The target is a thioredoxin-dependent peroxiredoxin from Bacteroidota.

Target sequence: MKKMEVGSKVPTFELNDQNGQQFKLETVLGKKNLVIYFYPKDDSPGCTKEACSFRDQFEVFADADAMIIGISAQSVESHLEFAKKHRLNYTLLSDTGNKVRNLFGVPSSLFGLIPGRVTYVVNKEGKIAYLFNSQIQAQKHVDEALRIIQELR

Starting minibinder sequence: KSFIRQFVEAIVILKDYDGKLTIEQSADIAKALRKGPYEGSKEEADRLVELVEKNYEPGDMEETVNKVMAN

Backbone model:
Amino acid sequence: MKKMEVGSKVPTFELNDQNGQQFKLETVLGKKNLVIYFYPKDDSPGCTKEACSFRDQFEVFADADAMIIGISAQSVESHLEFAKKHRLNYTLLSDTGNKVRNLFGVPSSLFGLIPGRVTYVVNKEGKIAYLFNSQIQAQKHVDEALRIIQELR
Amino acid sequence: KSFIRQFVEAIVILKDYDGKLTIEQSADIAKALRKGPYEGSKEEADRLVELVEKNYEPGDMEETVNKVMAN
């Protein structure tokens, strides 16, 4: 399984969003800037801080023509509850079985004990412009994505 | 990074993920870290776990690590 790196072409995929609707990455890939962030699970404090920080900056990402997409293995129902609880106004995709996480080669944390926390910034060529891997620095995922997306506009 | 900081970070990450460390998770951390040169005593490991529990700031893992390392 090959890890994504800067310059990698992002593979397309289809997953259900928190509203049970099929999301097809091909409809936006190569057309918008994307911030695709993989997080360990719904409702952990670190995941909540990361998700809420992306929410708080939603308009800045939107002004840079960027779509925010969060991905974890929890169910559609769990994602909906997570989004309602924290008023998340962007797309959360249900990757049960970790098919898309594995497709991206997302590194795990703690020697495989915990799913990795990794953010990919994708440009309008459908290629990785930046990636950031950290379990601990939840806020920095948002700060770095913002920095890169404003350079892309 | 010092090996003590790596151990503290692992504890904080597990605490954030599961909400509470189990005996099995603590053993898994110690086993995984023993692939590196961490040679701290059980008493030191228990103290670091206790410091994490005492200083844990939900959602602020980096701040938690920094507080524990300052003690």

All structures and binding outcomes here are computed predictions, not laboratory measurements.

The first trial is Ala10Ser/Ile13Lys/Met61Phe. In the starting binder, Ala10 grazes the target's Leu110, Ile13 rests against Leu110, Gln135 and Ile136, and Met61 also leans on Ile136. The predicted effect is strongly negative. The variant has no reliable placement on the target, so its contacts cannot be read. A charged lysine in a largely hydrophobic patch is a plausible cause, but the other substitutions may share the blame.

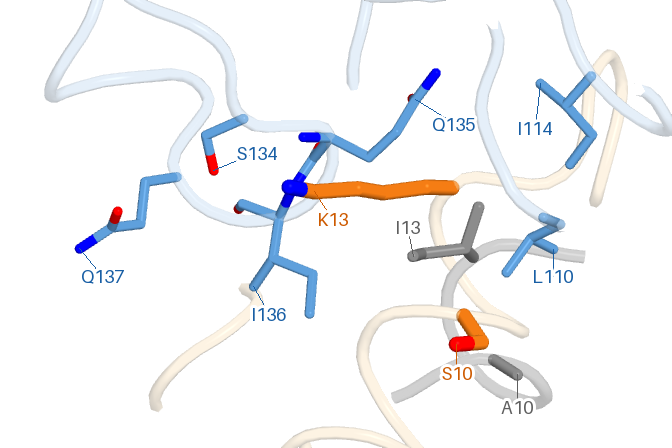
Ile13Lys and Ala10Ser, laid onto the starting pose near target Leu110, Gln135 and Ile136, with old side chains gray, new ones orange and target residues blue. Here and below, any dashes link polar atoms that lie close in one sampled model; some don't hold up in repeat predictions, and the text doesn't count them.

The second trial, Gly19Thr, changes a binder loop residue that has no steady contact with the target. It outperforms the starting design in silico by a wide margin and becomes the running best. Thr19 packs against the target's Pro45. Elsewhere, binder Ala10 settles onto target Leu110 and binder Asp16 gains a salt bridge to target Arg117, while binder Ala32 leaves target Phe111. Threonine probably helps by covering the proline ring, and perhaps by stiffening the loop.

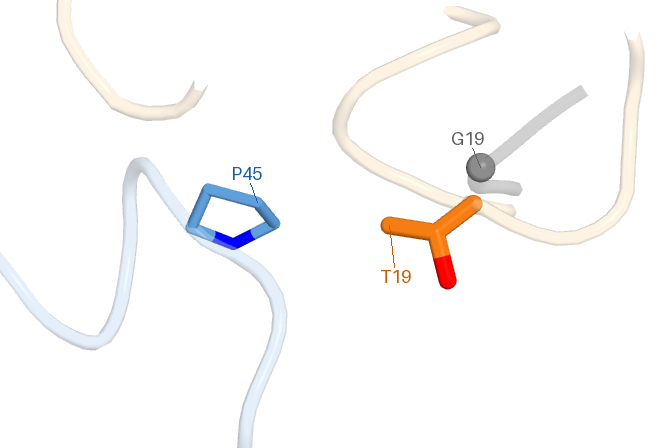
Gly19Thr beside the target's Pro45.

The third trial is Ile11Val/Leu14Ile/Ser41His. Of these binder residues, only Leu14, in the first helix, touches the target steadily, at Leu110 and Ile114. The variant is level with the running best by the score and is not kept. Ile14 holds on to Leu110 and trades Ile114 for Leu113, while Val11 and His41 make no lasting contact. This hydrophobic stretch of target loop seems to accept either isomer.

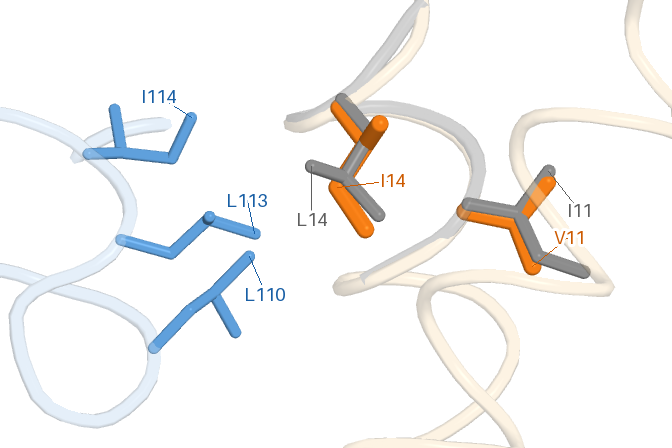
Leu14Ile and Ile11Val, with target Leu110, Leu113 and Ile114.

In the fourth trial, Glu24Lys reverses a charge in the binder's second helix, at a position that does not engage the target. The predicted effect is neutral, and the substitution is dropped. Lys24 makes no contact either, which probably explains why the charge matters so little.

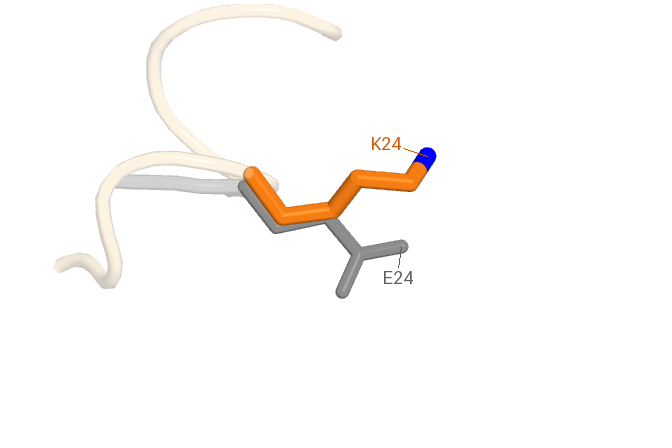
Glu24Lys, with no target residue close enough to draw.

The fifth trial is Asp16Pro/Leu33Lys/Glu62Leu. Binder Asp16 hydrogen-bonds to the target's Ser44 and the backbone of Gly46, packs against Pro45 and pairs with Arg117. Binder Leu33 lies against target Leu110 and Phe111. Binder Glu62 contacts target Ile136 and Gln137, with a backbone hydrogen bond to the former and another hydrogen bond to the latter. The variant is far inferior by the score, and no trustworthy bound arrangement emerges. Proline removes the carboxylate and may distort the first helix, lysine brings charge to a greasy surface, and leucine has no polar side chain to offer. Their separate costs are unknown.

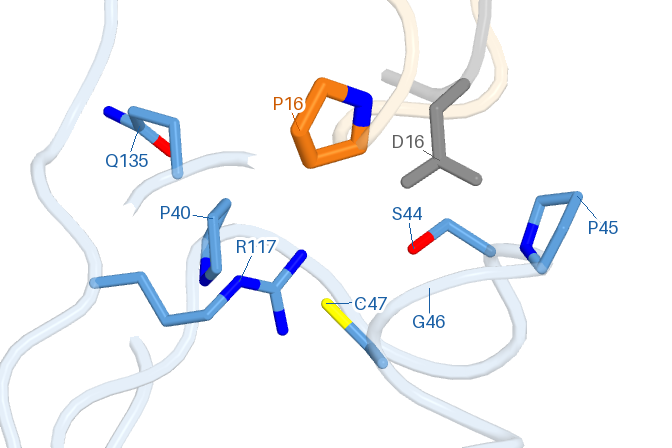
Asp16Pro near target Ser44, Pro45, Gly46 and Arg117.

The sixth trial, Ile11Val/Arg34Tyr/Ser41His, alters binder positions that all lack a steady target contact. The predicted effect is clearly positive, and the running best takes on all three substitutions. Tyr34, in a loop, now packs against the target's Phe111, and binder Glu63 gains a salt bridge to target Lys49. Val11 and His41 still do not engage the target, and both were part of the neutral third trial. The meeting of aromatic rings is therefore the likeliest source of the gain, although Arg34Tyr is not tested alone.

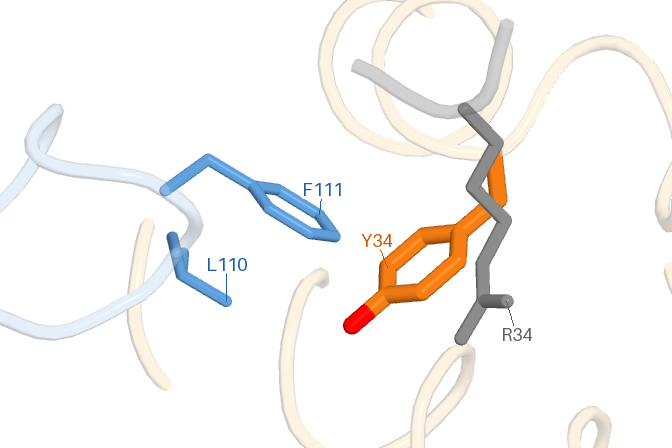
Arg34Tyr with target Leu110 and Phe111.

The seventh trial is Glu62Tyr, in the binder's fourth helix, where the glutamate packs against and hydrogen-bonds to the target's Ile136 and Gln137. In silico it matches the running best, which keeps its glutamate. Tyr62 preserves the packing and the backbone bond to Ile136 but loses the hydrogen bond to Gln137. That bond appears dispensable, at least when a large side chain covers the same surface.

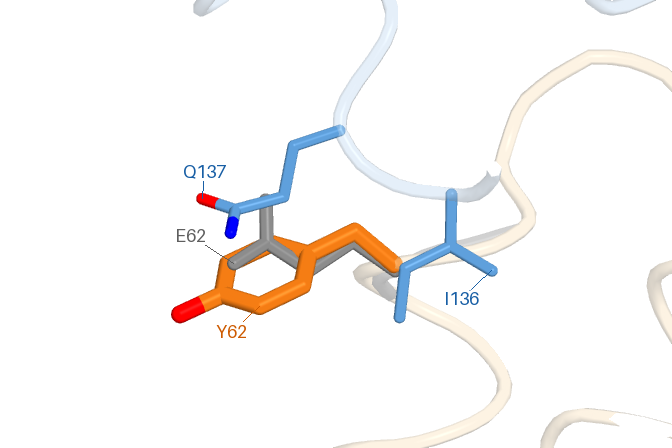
Glu62Tyr beside target Ile136 and Gln137.

Arg5Tyr, the eighth trial, replaces a residue in the binder's first helix that only brushes the target's Ile136. The score is essentially unchanged, and Arg5 stays. The tyrosine is just as marginal a neighbor of Ile136, so the position is probably too peripheral for a ring to add useful packing.

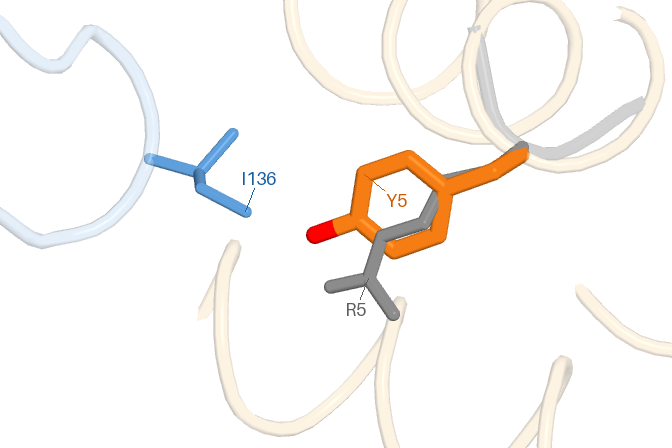
Arg5Tyr near the target's Ile136.

The ninth trial, Ala10Gly, removes the methyl group that the binder sets against target Leu110. The predicted effect is negligible, and the substitution is not carried forward. Gly10 makes only glancing contact with Leu110. The alanine's contribution seems small, perhaps because binder Ile13, Leu14 and Leu33 also cover that leucine.

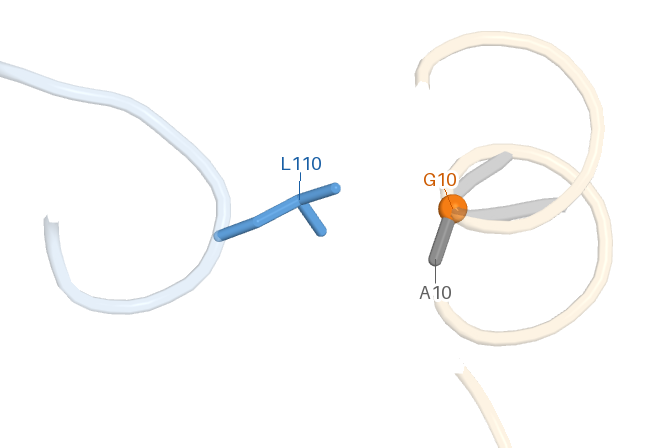
Ala10Gly next to the target's Leu110.

The tenth trial is Asp16Arg, at the binder residue that bonds to target Ser44, Gly46 and Arg117 while resting on Pro45. It underperforms the running best severely in silico. Arg16 retains only the packing on Pro45. Other contacts go too: binder Leu33 parts from target Leu110, binder Pro58 from target Pro45, and binder Glu62 loses its backbone bond to target Ile136. A short carboxylate is well suited to accept hydrogen bonds here and balance Arg117, whereas a long, positive side chain likely repels that arginine and unsettles the wider interface. Loss of the aspartate may also have contributed in the fifth trial.

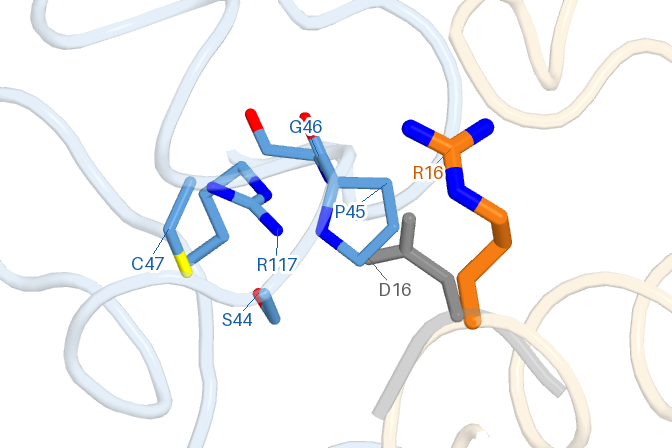
Asp16Arg with target Ser44, Pro45, Gly46, Cys47 and Arg117.

The eleventh trial is Tyr34Phe/His41Asn/Asn71Gln. Binder Tyr34 lies against the target's Phe111, while His41 in the third helix and the terminal Asn71 have no steady partner on the target. The variant is neither superior nor inferior by the score, so the running best stands. Phe34 keeps the contact with Phe111, and the other new residues make none. This suggests that the ring at position 34 matters more than its hydroxyl.

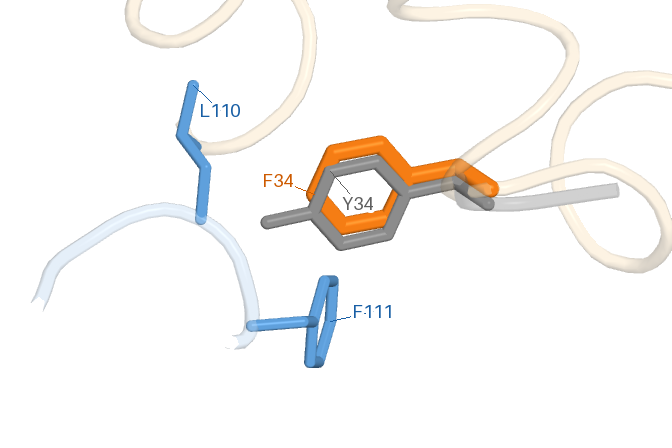
Tyr34Phe with target Leu110 and Phe111.

In the twelfth trial, Glu63Thr replaces a glutamate in the binder's fourth helix that forms a salt bridge with target Lys49. There is no appreciable predicted effect, and Glu63 is retained. Thr63 has no lasting target contact. The bridge may be worth little because binder Asp60 pairs with the same lysine, or because water weakens such surface pairs.

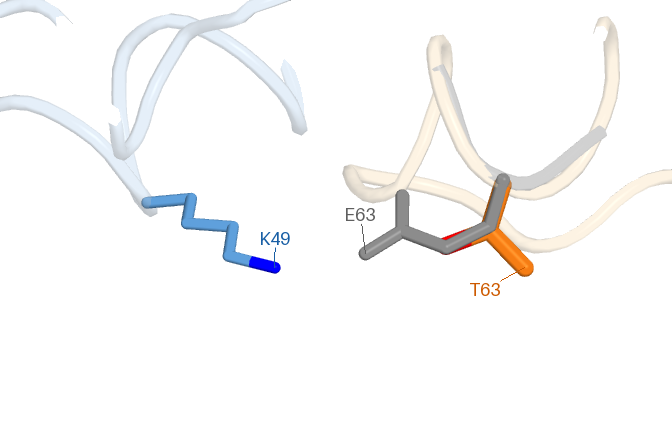
Glu63Thr near the target's Lys49.

The thirteenth trial is Ile13Val/Tyr34Met/Met61Pro. Binder Ile13 nestles among the target's Leu110, Ile114, Gln135 and Ile136, binder Tyr34 meets target Phe111, and binder Met61 rests on target Ile136. The variant is plainly inferior to the running best by the score. The shorter Val13 reaches only Ile114 and Gln135, and Met34 does not hold Phe111, though Pro61 still touches Ile136. Binder Leu33 also loses target Leu110 and Leu113, and the bridge from binder Glu63 to target Lys49 disappears. Thinner hydrophobic packing is the likely reason, but it cannot be pinned on any one substitution.

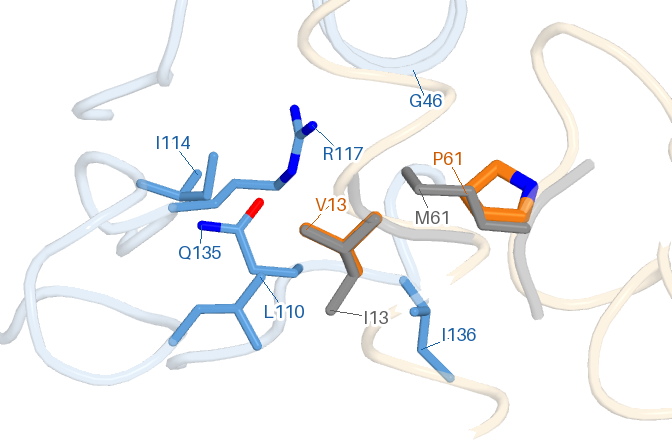
Ile13Val and Met61Pro, with target residues including Leu110, Ile114, Gln135 and Ile136.

Asp60Gln, the fourteenth trial, neutralizes a binder loop residue that is salt-bridged to target Lys49. It performs on a par with the running best in silico and is set aside. Gln60 does not engage the target, but the backbone of binder Gly59 picks up a hydrogen bond to Lys49. The lysine seems able to switch partners at little cost.

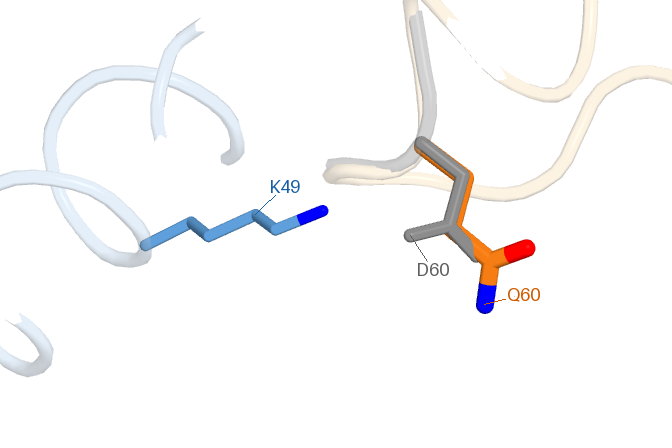
Asp60Gln near the target's Lys49.

The fifteenth trial, Glu63Gly, takes away the side chain of the binder's other acidic partner for target Lys49. The predicted effect is about nil, and the running best is unchanged. Gly63 makes no steady contact, binder Asp60 also loses its bridge to Lys49, and binder Glu62 no longer packs against target Ile136. Since both bridges can go together, mutual backup does not fully explain the earlier results, and pairing with Lys49 probably just contributes little.

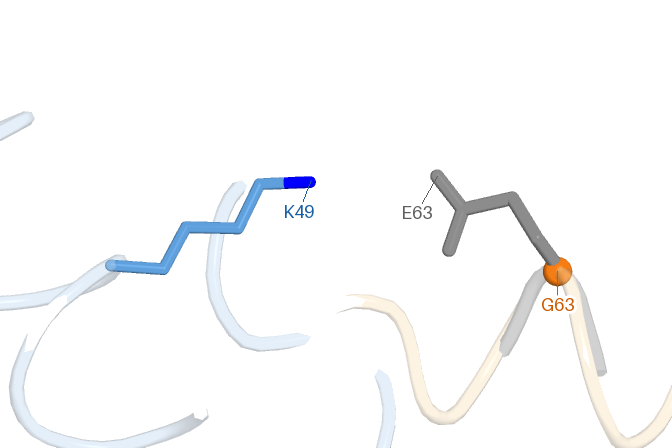
Glu63Gly near the target's Lys49.

The sixteenth trial is Glu24Lys/Tyr34Phe/Glu57Asn. Among these binder residues, only Tyr34 has a steady target partner, Phe111. The variant ties with the running best by the score and is not adopted. Phe34 again packs against Phe111, Lys24 and Asn57 make no contact, and binder Glu63 loses its bridge to target Lys49. The result fits the view that either ring serves at position 34 and that the bridge is optional.

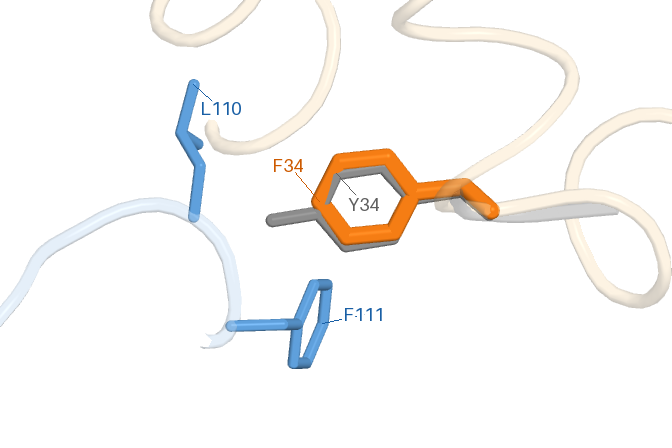
Tyr34Phe beside target Leu110 and Phe111.

The overall best design comes from the sixth trial and carries Ile11Val/Gly19Thr/Arg34Tyr/Ser41His. It is far superior to the start by the score, and its interface is predicted with confidence.

Final sequence: KSFIRQFVEAVVILKDYDTKLTIEQSADIAKALYKGPYEGHKEEADRLVELVEKNYEPGDMEETVNKVMAN

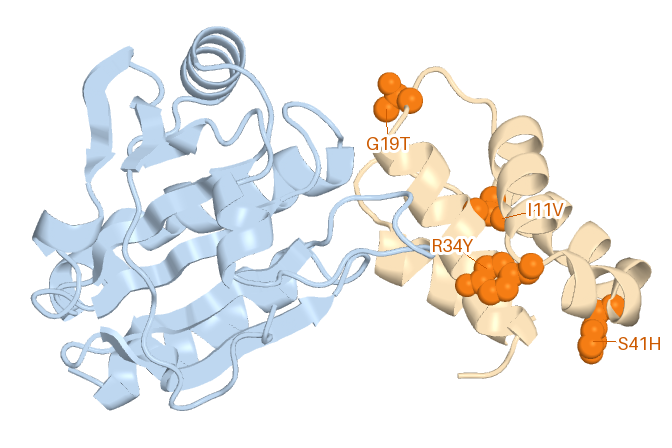
The final complex, with the target pale blue, the binder pale orange and the side chains that differ from the start as orange spheres.

Against this target, the predictions favor an aspartate at binder position 16, bonded to the target's Ser44, Gly46 and Arg117, and a threonine rather than glycine at 19 to cover target Pro45. They also favor broad hydrophobic cover of the target's Leu110, Phe111, Leu113, Ile114 and Ile136. On the binder this means isoleucine at 13, leucine or isoleucine at 14, leucine at 33, tyrosine or phenylalanine at 34 and methionine at 61, although the evidence for these comes from combined substitutions. Binder Tyr17 spans target Pro40, Lys41, Ile114 and Pro115 but is never varied, so its importance is inferred from contacts alone.

Binder positions 5, 10, 24, 41 and 62 tolerate the changes tried at them in the neutral trials, and the salt bridges to target Lys49 look expendable. The clearest thing to avoid is arginine in place of binder Asp16. With less certainty, the predictions also disfavor proline there, lysine at the hydrophobic positions 13 and 33, and combinations that shorten residue 13 while removing the ring at 34.